Swapping residues in a nanobody against a 2'-5' RNA ligase superfamily protein

The target, a 2'-5' RNA ligase superfamily protein from Alphaproteobacteria: MIDADPLILTLAFDEPTFARFDGERRRHFPEALNRIPAHATLFHHLPGDRERGVIEAITALARTVPPPEVAVTGLRFTGRGVAYALDSDALARFRARLAQEFAAHLTAQDRQGWRPHVTVQNKVSPDTARALHADLSAGFAPFRFTAPGTLLWRYRGGPWDAVARLPFGENT

The starting nanobody: QVQLQESGGGLVQPGGSLRLSCAASGDVSSIYTMGWYRQSPGKQRELVATISYNGYTRHVYSVKGRFTISRENAKNAWYLQMNSLKPEDTGVYYCHAITMMMYESWGQGTQVTVSS

Backbone model:
Amino acid sequence: MIDADPLILTLAFDEPTFARFDGERRRHFPEALNRIPAHATLFHHLPGDRERGVIEAITALARTVPPPEVAVTGLRFTGRGVAYALDSDALARFRARLAQEFAAHLTAQDRQGWRPHVTVQNKVSPDTARALHADLSAGFAPFRFTAPGTLLWRYRGGPWDAVARLPFGENT
Amino acid sequence: QVQLQESGGGLVQPGGSLRLSCAASGDVSSIYTMGWYRQSPGKQRELVATISYNGYTRHVYSVKGRFTISRENAKNAWYLQMNSLKPEDTGVYYCHAITMMMYESWGQGTQVTVSS
Repeated sequence: MIDADPLILTLAFDEPTFARFDGERRRHFPEALNRIPAHATLFHHLPGDRERGVIEAITALARTVPPPEVAVTGLRFTGRGVAYALDSDALARFRARLAQEFAAHLTAQDRQGWRPHVTVQNKVSPDTARALHADLSAGFAPFRFTAPGTLLWRYRGGPWDAVARLPFGENT
Repeated sequence: QVQLQESGGGLVQPGGSLRLSCAASGDVSSIYTMGWYRQSPGKQRELVATISYNGYTRHVYSVKGRFTISRENAKNAWYLQMNSLKPEDTGVYYCHAITMMMYESWGQGTQVTVSS
């Protein structure tokens, strides 16, 4: 039996960066709706019936790429939530190369311009989101982290199933 | 890192019950999913049940209705209640954790033997 539920590719964080983002997500995301840890999505919908091929393609490319530096540049109001904006030319190039590899399978959402972010609040009123955006922006100082790899998940309608951890190559 | 230690295995007659426990230590707050796996003689290790950090459970078909995975939030402990045990359930049972960054940890295993 082939499992056709879609695959999701996200960025792995180093431990302190994950703790910071997920700590804020636990504080600000409505608890009853918060089903997954803090994440930054590269692809929302990869073909679930091609899992082995998806893993192989990502593994092959990732081992050739040193762990990219990623800047956390500010806060974004998303209408019903708040996200941190991410910026990294190296990560954008990695993502673009995978998008070429997966081109025949991408949905419209994954073909559009990619603006990486980490959502810490969603599913609240716009007024609640505006208040949080103002509060977080007032205290924000930009910072950087080194991303150790990517994480592959399977979408199930609730909590995602963990599929694979896919590290970037070592820099020697 | 997360360290896992199982207990509660033993010898039981068919139709009997056992409760396995898994105690977690270390960076327990990073755990995304806990699972129980088993390995019968001559077979590959197989999934039995999982529980996500927000309480969603899944059980494989062969144990559904007989086994129940659960957690005790205050004690950083996870359980597998095994009822209506059959000889086919004999094996080494392993506690397994996947963190939110997908690091895996395994316990050392506890033997369950179902024999008359």

The site on the target combined a strand surface (Leu151 to Trp153 and Trp160 to Arg165), helix residues Glu15 and Phe18, and loops carrying Arg35, Pro37, Arg156 and Pro159. The nanobody met it with Tyr32 in CDR1, positions 52 to 58 in CDR2 and 98 to 103 in CDR3, numbered sequentially along the chain. All structures and binding effects here were computed, not measured. Each variant was built on and compared with the reference, the best design up to that point.

The first swap, Y32D, was predicted to weaken binding greatly. The binder's Tyr32 had rested against target Pro37, Trp153 and Trp160, hydrogen bonding to the Trp160 backbone. With aspartate, no reliable binding arrangement emerged, probably because a short, charged group suits those rings poorly.

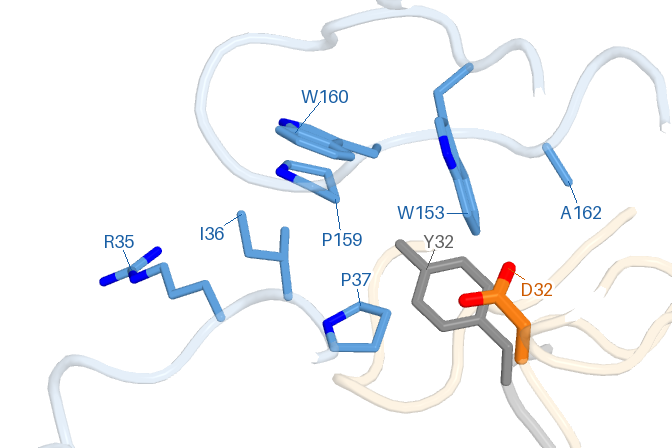
Y32D near target Pro37, Trp153 and Trp160, with the old side chain gray, the new one orange and target residues blue. These views use one predicted model apiece and draw its polar contacts as dashes; the text goes by what most predictions agree on, which may be fewer bonds.

I98W, in CDR3, was expected to enhance affinity. Isoleucine had reached only target Ala162, whereas tryptophan also covered Val163 and Ala164, suggesting that a broad ring suited this strand. The binder's Met101 meanwhile traded target Ala12, Phe13 and Leu151 for Glu15. This variant became the reference.

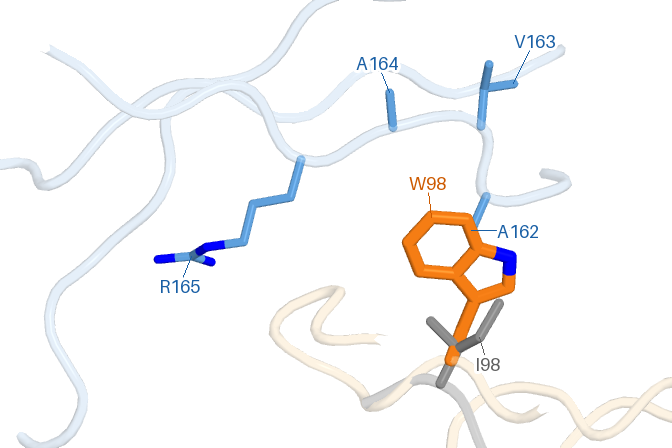
I98W beside target Ala162, Val163 and Ala164.

With R58Y and Y103F together, predicted affinity fell steeply. The binder's Arg58 lost its salt bridge to target Asp161, and Phe103, lacking tyrosine's hydroxyl, gave up the hydrogen bond to target Arg165. A new salt bridge from binder Glu104 to Arg165 evidently did not compensate.

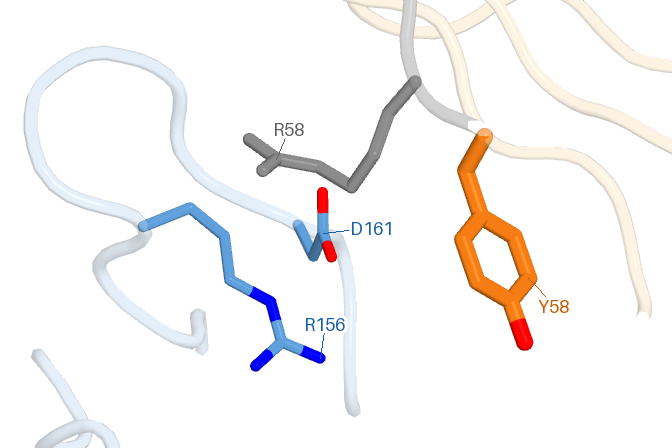
R58Y with target Arg156 and Asp161.

The variant combining S52D and M101L was predicted to bind more tightly. Like serine, Asp52 only grazed target Pro159, while Leu101 kept methionine's contacts with target Glu15, Phe18 and the Arg165 hydrogen bond. The binder's Asn54 newly engaged target Arg35, hydrogen bonding to its backbone. Neither swap could be credited alone, and both entered the reference.

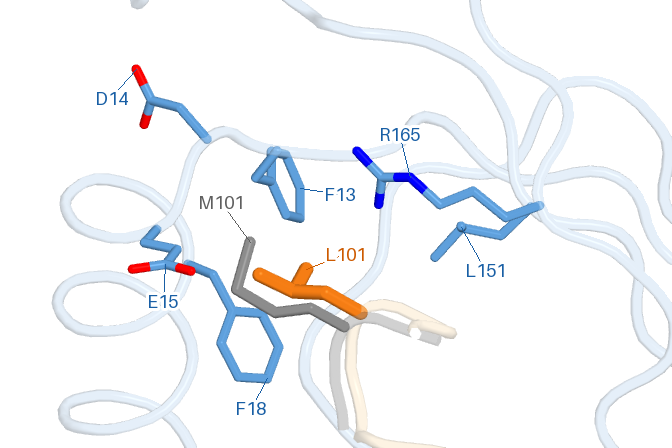
M101L among target Glu15, Phe18, Leu151 and Arg165.

N54D with Y56K was expected to reduce affinity. Asp54 exchanged the backbone hydrogen bond for a salt bridge with target Arg35, but Lys56 abandoned target Pro159, where the tyrosine ring had sat. The nanobody also moved, pulling its Met102 off target Leu151 and Trp153 and bringing its Asp27 against the similarly negative target Glu15.

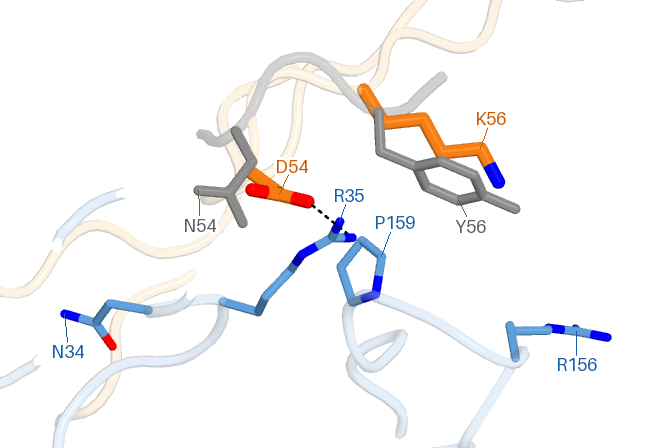
N54D and Y56K near target Arg35 and Pro159.

Much weaker binding was predicted for N54E plus Y103E. Glu54 formed a salt bridge with target Arg35, but Glu103 hardly reached target Arg165 despite their opposite charges. Charge alone seemed a poor substitute for tyrosine's ring and hydrogen bond.

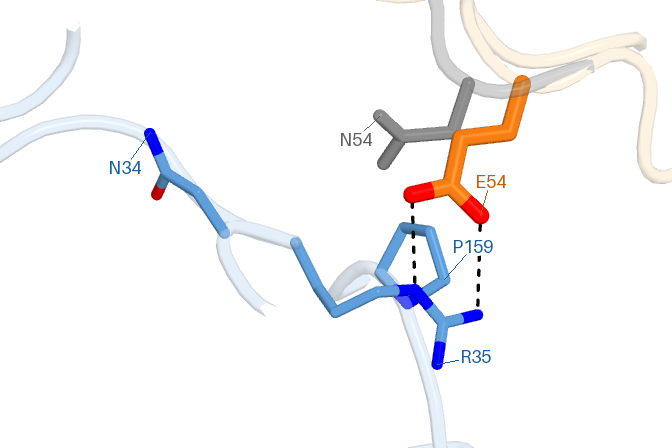
N54E with target Asn34, Arg35 and Pro159.

R58L and Y103P together lowered the expected affinity. Leucine could not pair with target Asp161, and proline kept only marginal contact with target Arg165. The nanobody settled differently, losing contact with target Pro159, Val163 and, through its Met102, Trp153.

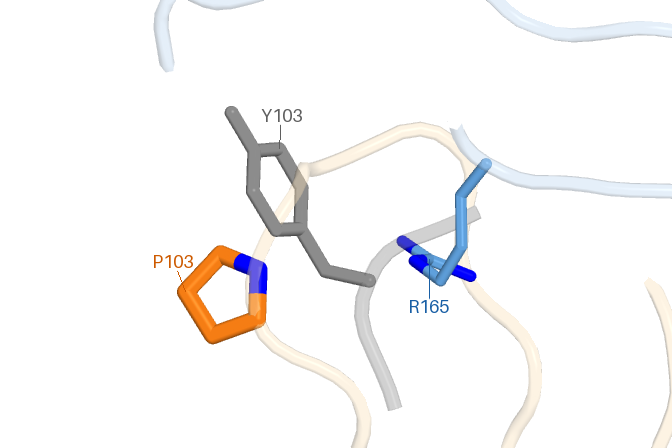
Y103P beside target Arg165, with the old binder laid onto the new pose.

Pairing N54Q with L101A was predicted to reduce affinity sharply. The longer Gln54 hydrogen bonded to the backbone of target Asn34 instead of Arg35. Ala101 retained target Phe18 and its backbone bond to Arg165 but no longer reached Glu15, perhaps leaving that space underfilled.

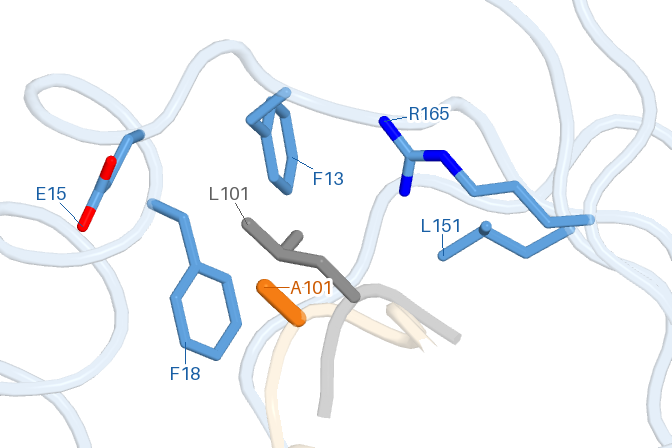
L101A near target Glu15, Phe18 and Arg165.

A variant carrying Y53P and Y56E was expected to bind more weakly. The two CDR2 tyrosines had leaned on target Pro37 and Pro159, respectively, and neither replacement held a lasting contact. Aromatic rings stack well on proline, so their loss may explain why the nanobody slid and its Met102 left target Leu151 and Trp153.

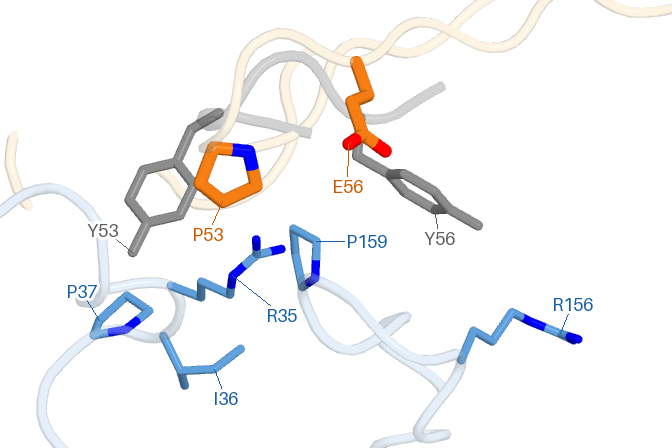
Y53P and Y56E near target Pro37 and Pro159.

For Y53F with R58Q, the prediction was weaker binding. Phe53 spread from target Pro37 onto Arg35 and Ile36, but neutral Gln58 could not maintain the salt bridge to target Asp161. The binder's CDR3 also lost some of its hold on the target strands.

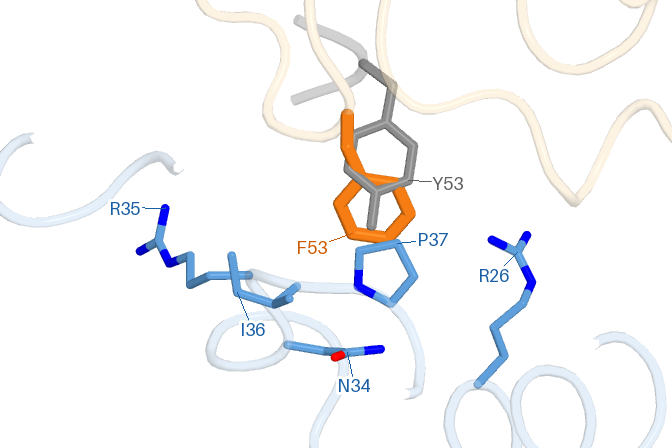
Y53F alongside target Arg35, Ile36 and Pro37.

Combining Y53F with N54D was also expected to reduce affinity. Phe53 again covered target Arg35 through Pro37, while Asp54 made a salt bridge to Arg35 in place of asparagine's close fit and backbone hydrogen bond. That exchange may have been unfavorable, since exposed salt bridges often contribute little.

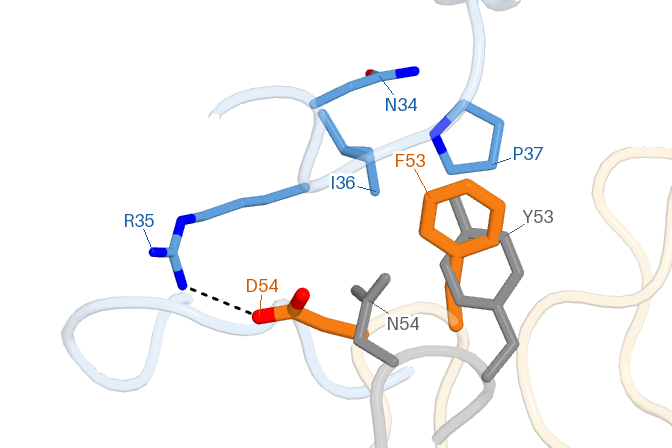
Y53F and N54D by the target loop from Asn34 to Pro37.

W98F and M102L jointly were predicted to tighten binding. Phe98 covered target Ala162 and Val163 as tryptophan had, and Leu102 kept methionine's place against target Leu151, Trp153, Ala162, Ala164 and Arg165, dropping only Leu152. The binder's Tyr32 gained target Ala162. A snugger hydrophobic fit was plausible, though the contacts did not establish it. Both swaps joined the reference.

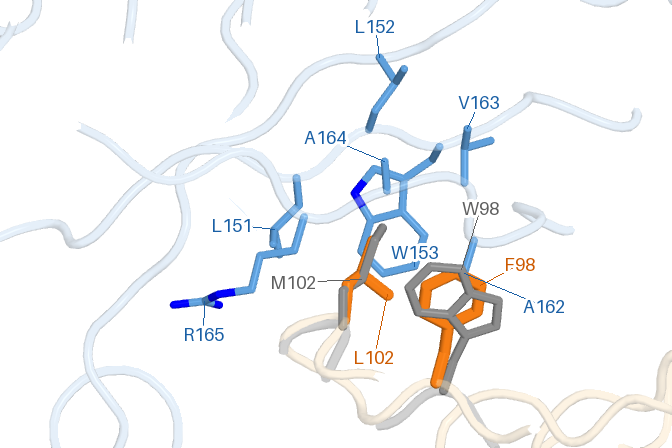
M102L and W98F against target Leu151, Trp153 and Ala162 to Arg165.

On its own, M100I reduced predicted affinity. Isoleucine still touched target Phe18 and Pro37, but binder Tyr53 lost Pro37 and binder Asn54 lay less closely against target Arg35. The stiffer, branched side chain may have disturbed the neighboring loop's fit.

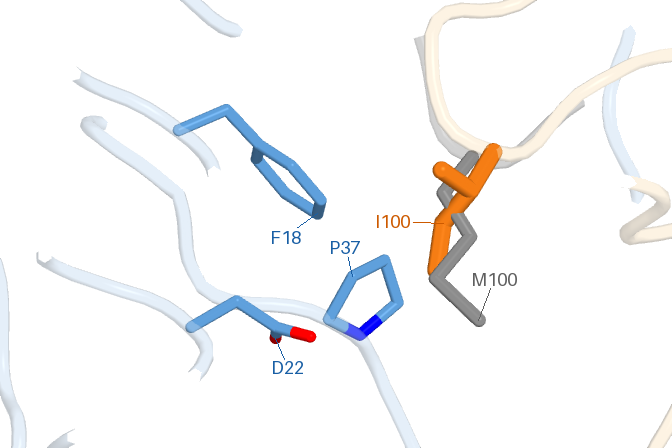
M100I with target Phe18, Asp22 and Pro37.

The R58P variant was predicted to bind more weakly. Arginine had bridged to target Asp161 while lying against the similarly positive Arg156, and proline touched neither consistently. This single swap suggested that the salt bridge outweighed any repulsion, although proline could also have strained the backbone.

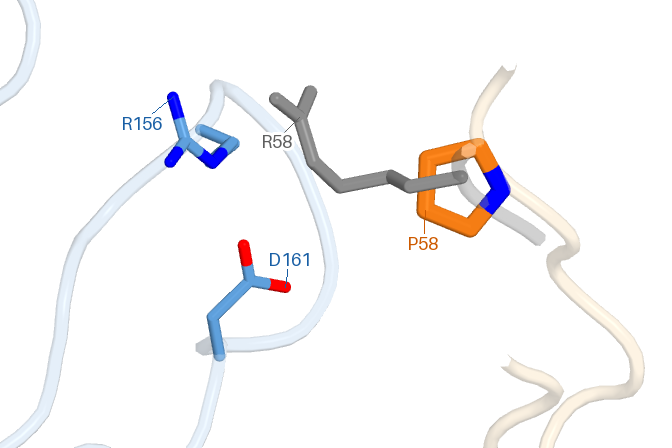
R58P near target Arg156 and Asp161.

Expected affinity dropped with F98V and M100K. The small Val98 lost target Val163 and scarcely met Ala162. Lys100 stayed against target Phe18 and Pro37, but probably paid for bringing a positive charge to nonpolar rings and close to target Arg26.

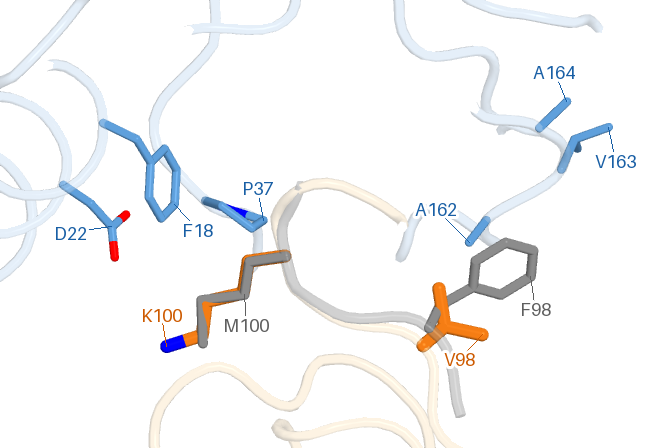
M100K and F98V near target Phe18, Pro37, Ala162 and Val163.

Y32L together with F98L was predicted to bind far more weakly. Leu32 retained only target Trp153, and Leu98 just brushed target Ala162. Hydrogen bonds from binder Leu101 and Tyr103 to target Arg165 vanished too. Hydrophobicity without the reach of the rings was apparently insufficient.

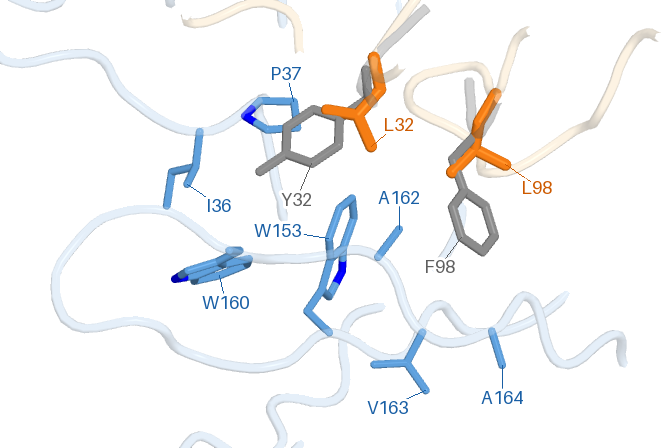
Y32L and F98L facing target Pro37, Trp153, Trp160 and Ala162.

R58L with L102Q brought a large predicted loss of affinity, and the complex could not be modelled with confidence. Leu58 removed the partner of target Asp161, while Gln102 put a polar amide where leucine had met target Leu151 and Trp153. Either change could have contributed.

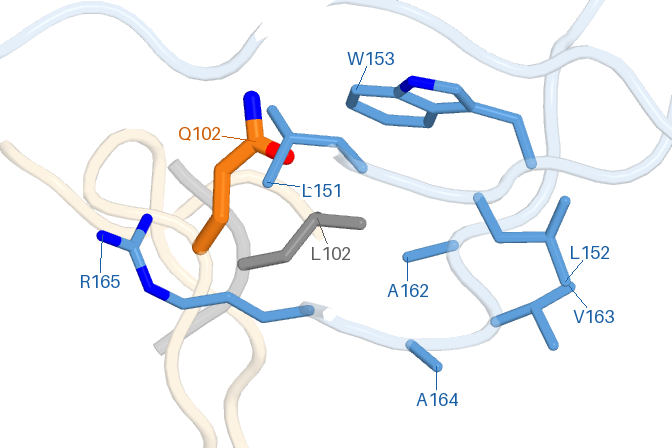
L102Q near target Leu151 and Trp153, with the variant laid onto the earlier design's pose.

Y53F alone left predicted affinity essentially unchanged, and the reference stayed. Phenylalanine kept target Pro37 while letting go of Arg35, so the hydroxyl seemed dispensable. In hindsight, this pointed to R58Q and N54D as the likelier causes of the earlier paired losses.

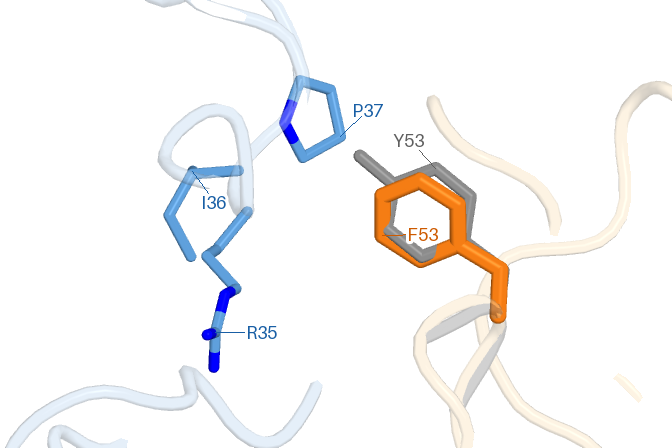
Y53F next to target Arg35, Ile36 and Pro37.

The best design overall carried S52D, I98F (by way of tryptophan), M101L and M102L. It had a confidently modelled interface and was predicted to bind far more tightly than the starting nanobody.

Its sequence: QVQLQESGGGLVQPGGSLRLSCAASGDVSSIYTMGWYRQSPGKQRELVATIDYNGYTRHVYSVKGRFTISRENAKNAWYLQMNSLKPEDTGVYYCHAFTMLLYESWGQGTQVTVSS

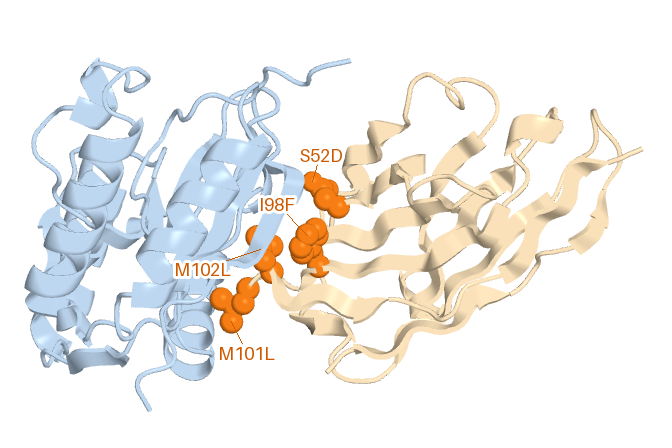
The final complex, with the target pale blue, the binder pale orange and side chains that differ from the start as orange spheres.

Against this target, the predictions favored a hydrophobic CDR3 supported by aromatic rings. The binder did best with an aromatic at 98 over target Ala162 and Val163, methionine at 100 against Phe18 and Pro37, and leucines at 101 and 102 facing Phe18 and the Leu151 and Trp153 patch, respectively. Binder Tyr32 suited the target's Pro37 and Trp153, while rings at 53 and 56 covered its prolines, with tyrosine or phenylalanine serving at 53.

The favored polar partners were binder Arg58 for target Asp161, Asn54 for the Arg35 backbone and Tyr103 for Arg165, although the evidence at 54, 56 and 103 came only from paired swaps. The predictions argued against shrinking the rings, putting polar or charged groups on the hydrophobic surfaces, removing Arg58, and trading an existing hydrogen bond for an acid aimed at a target arginine.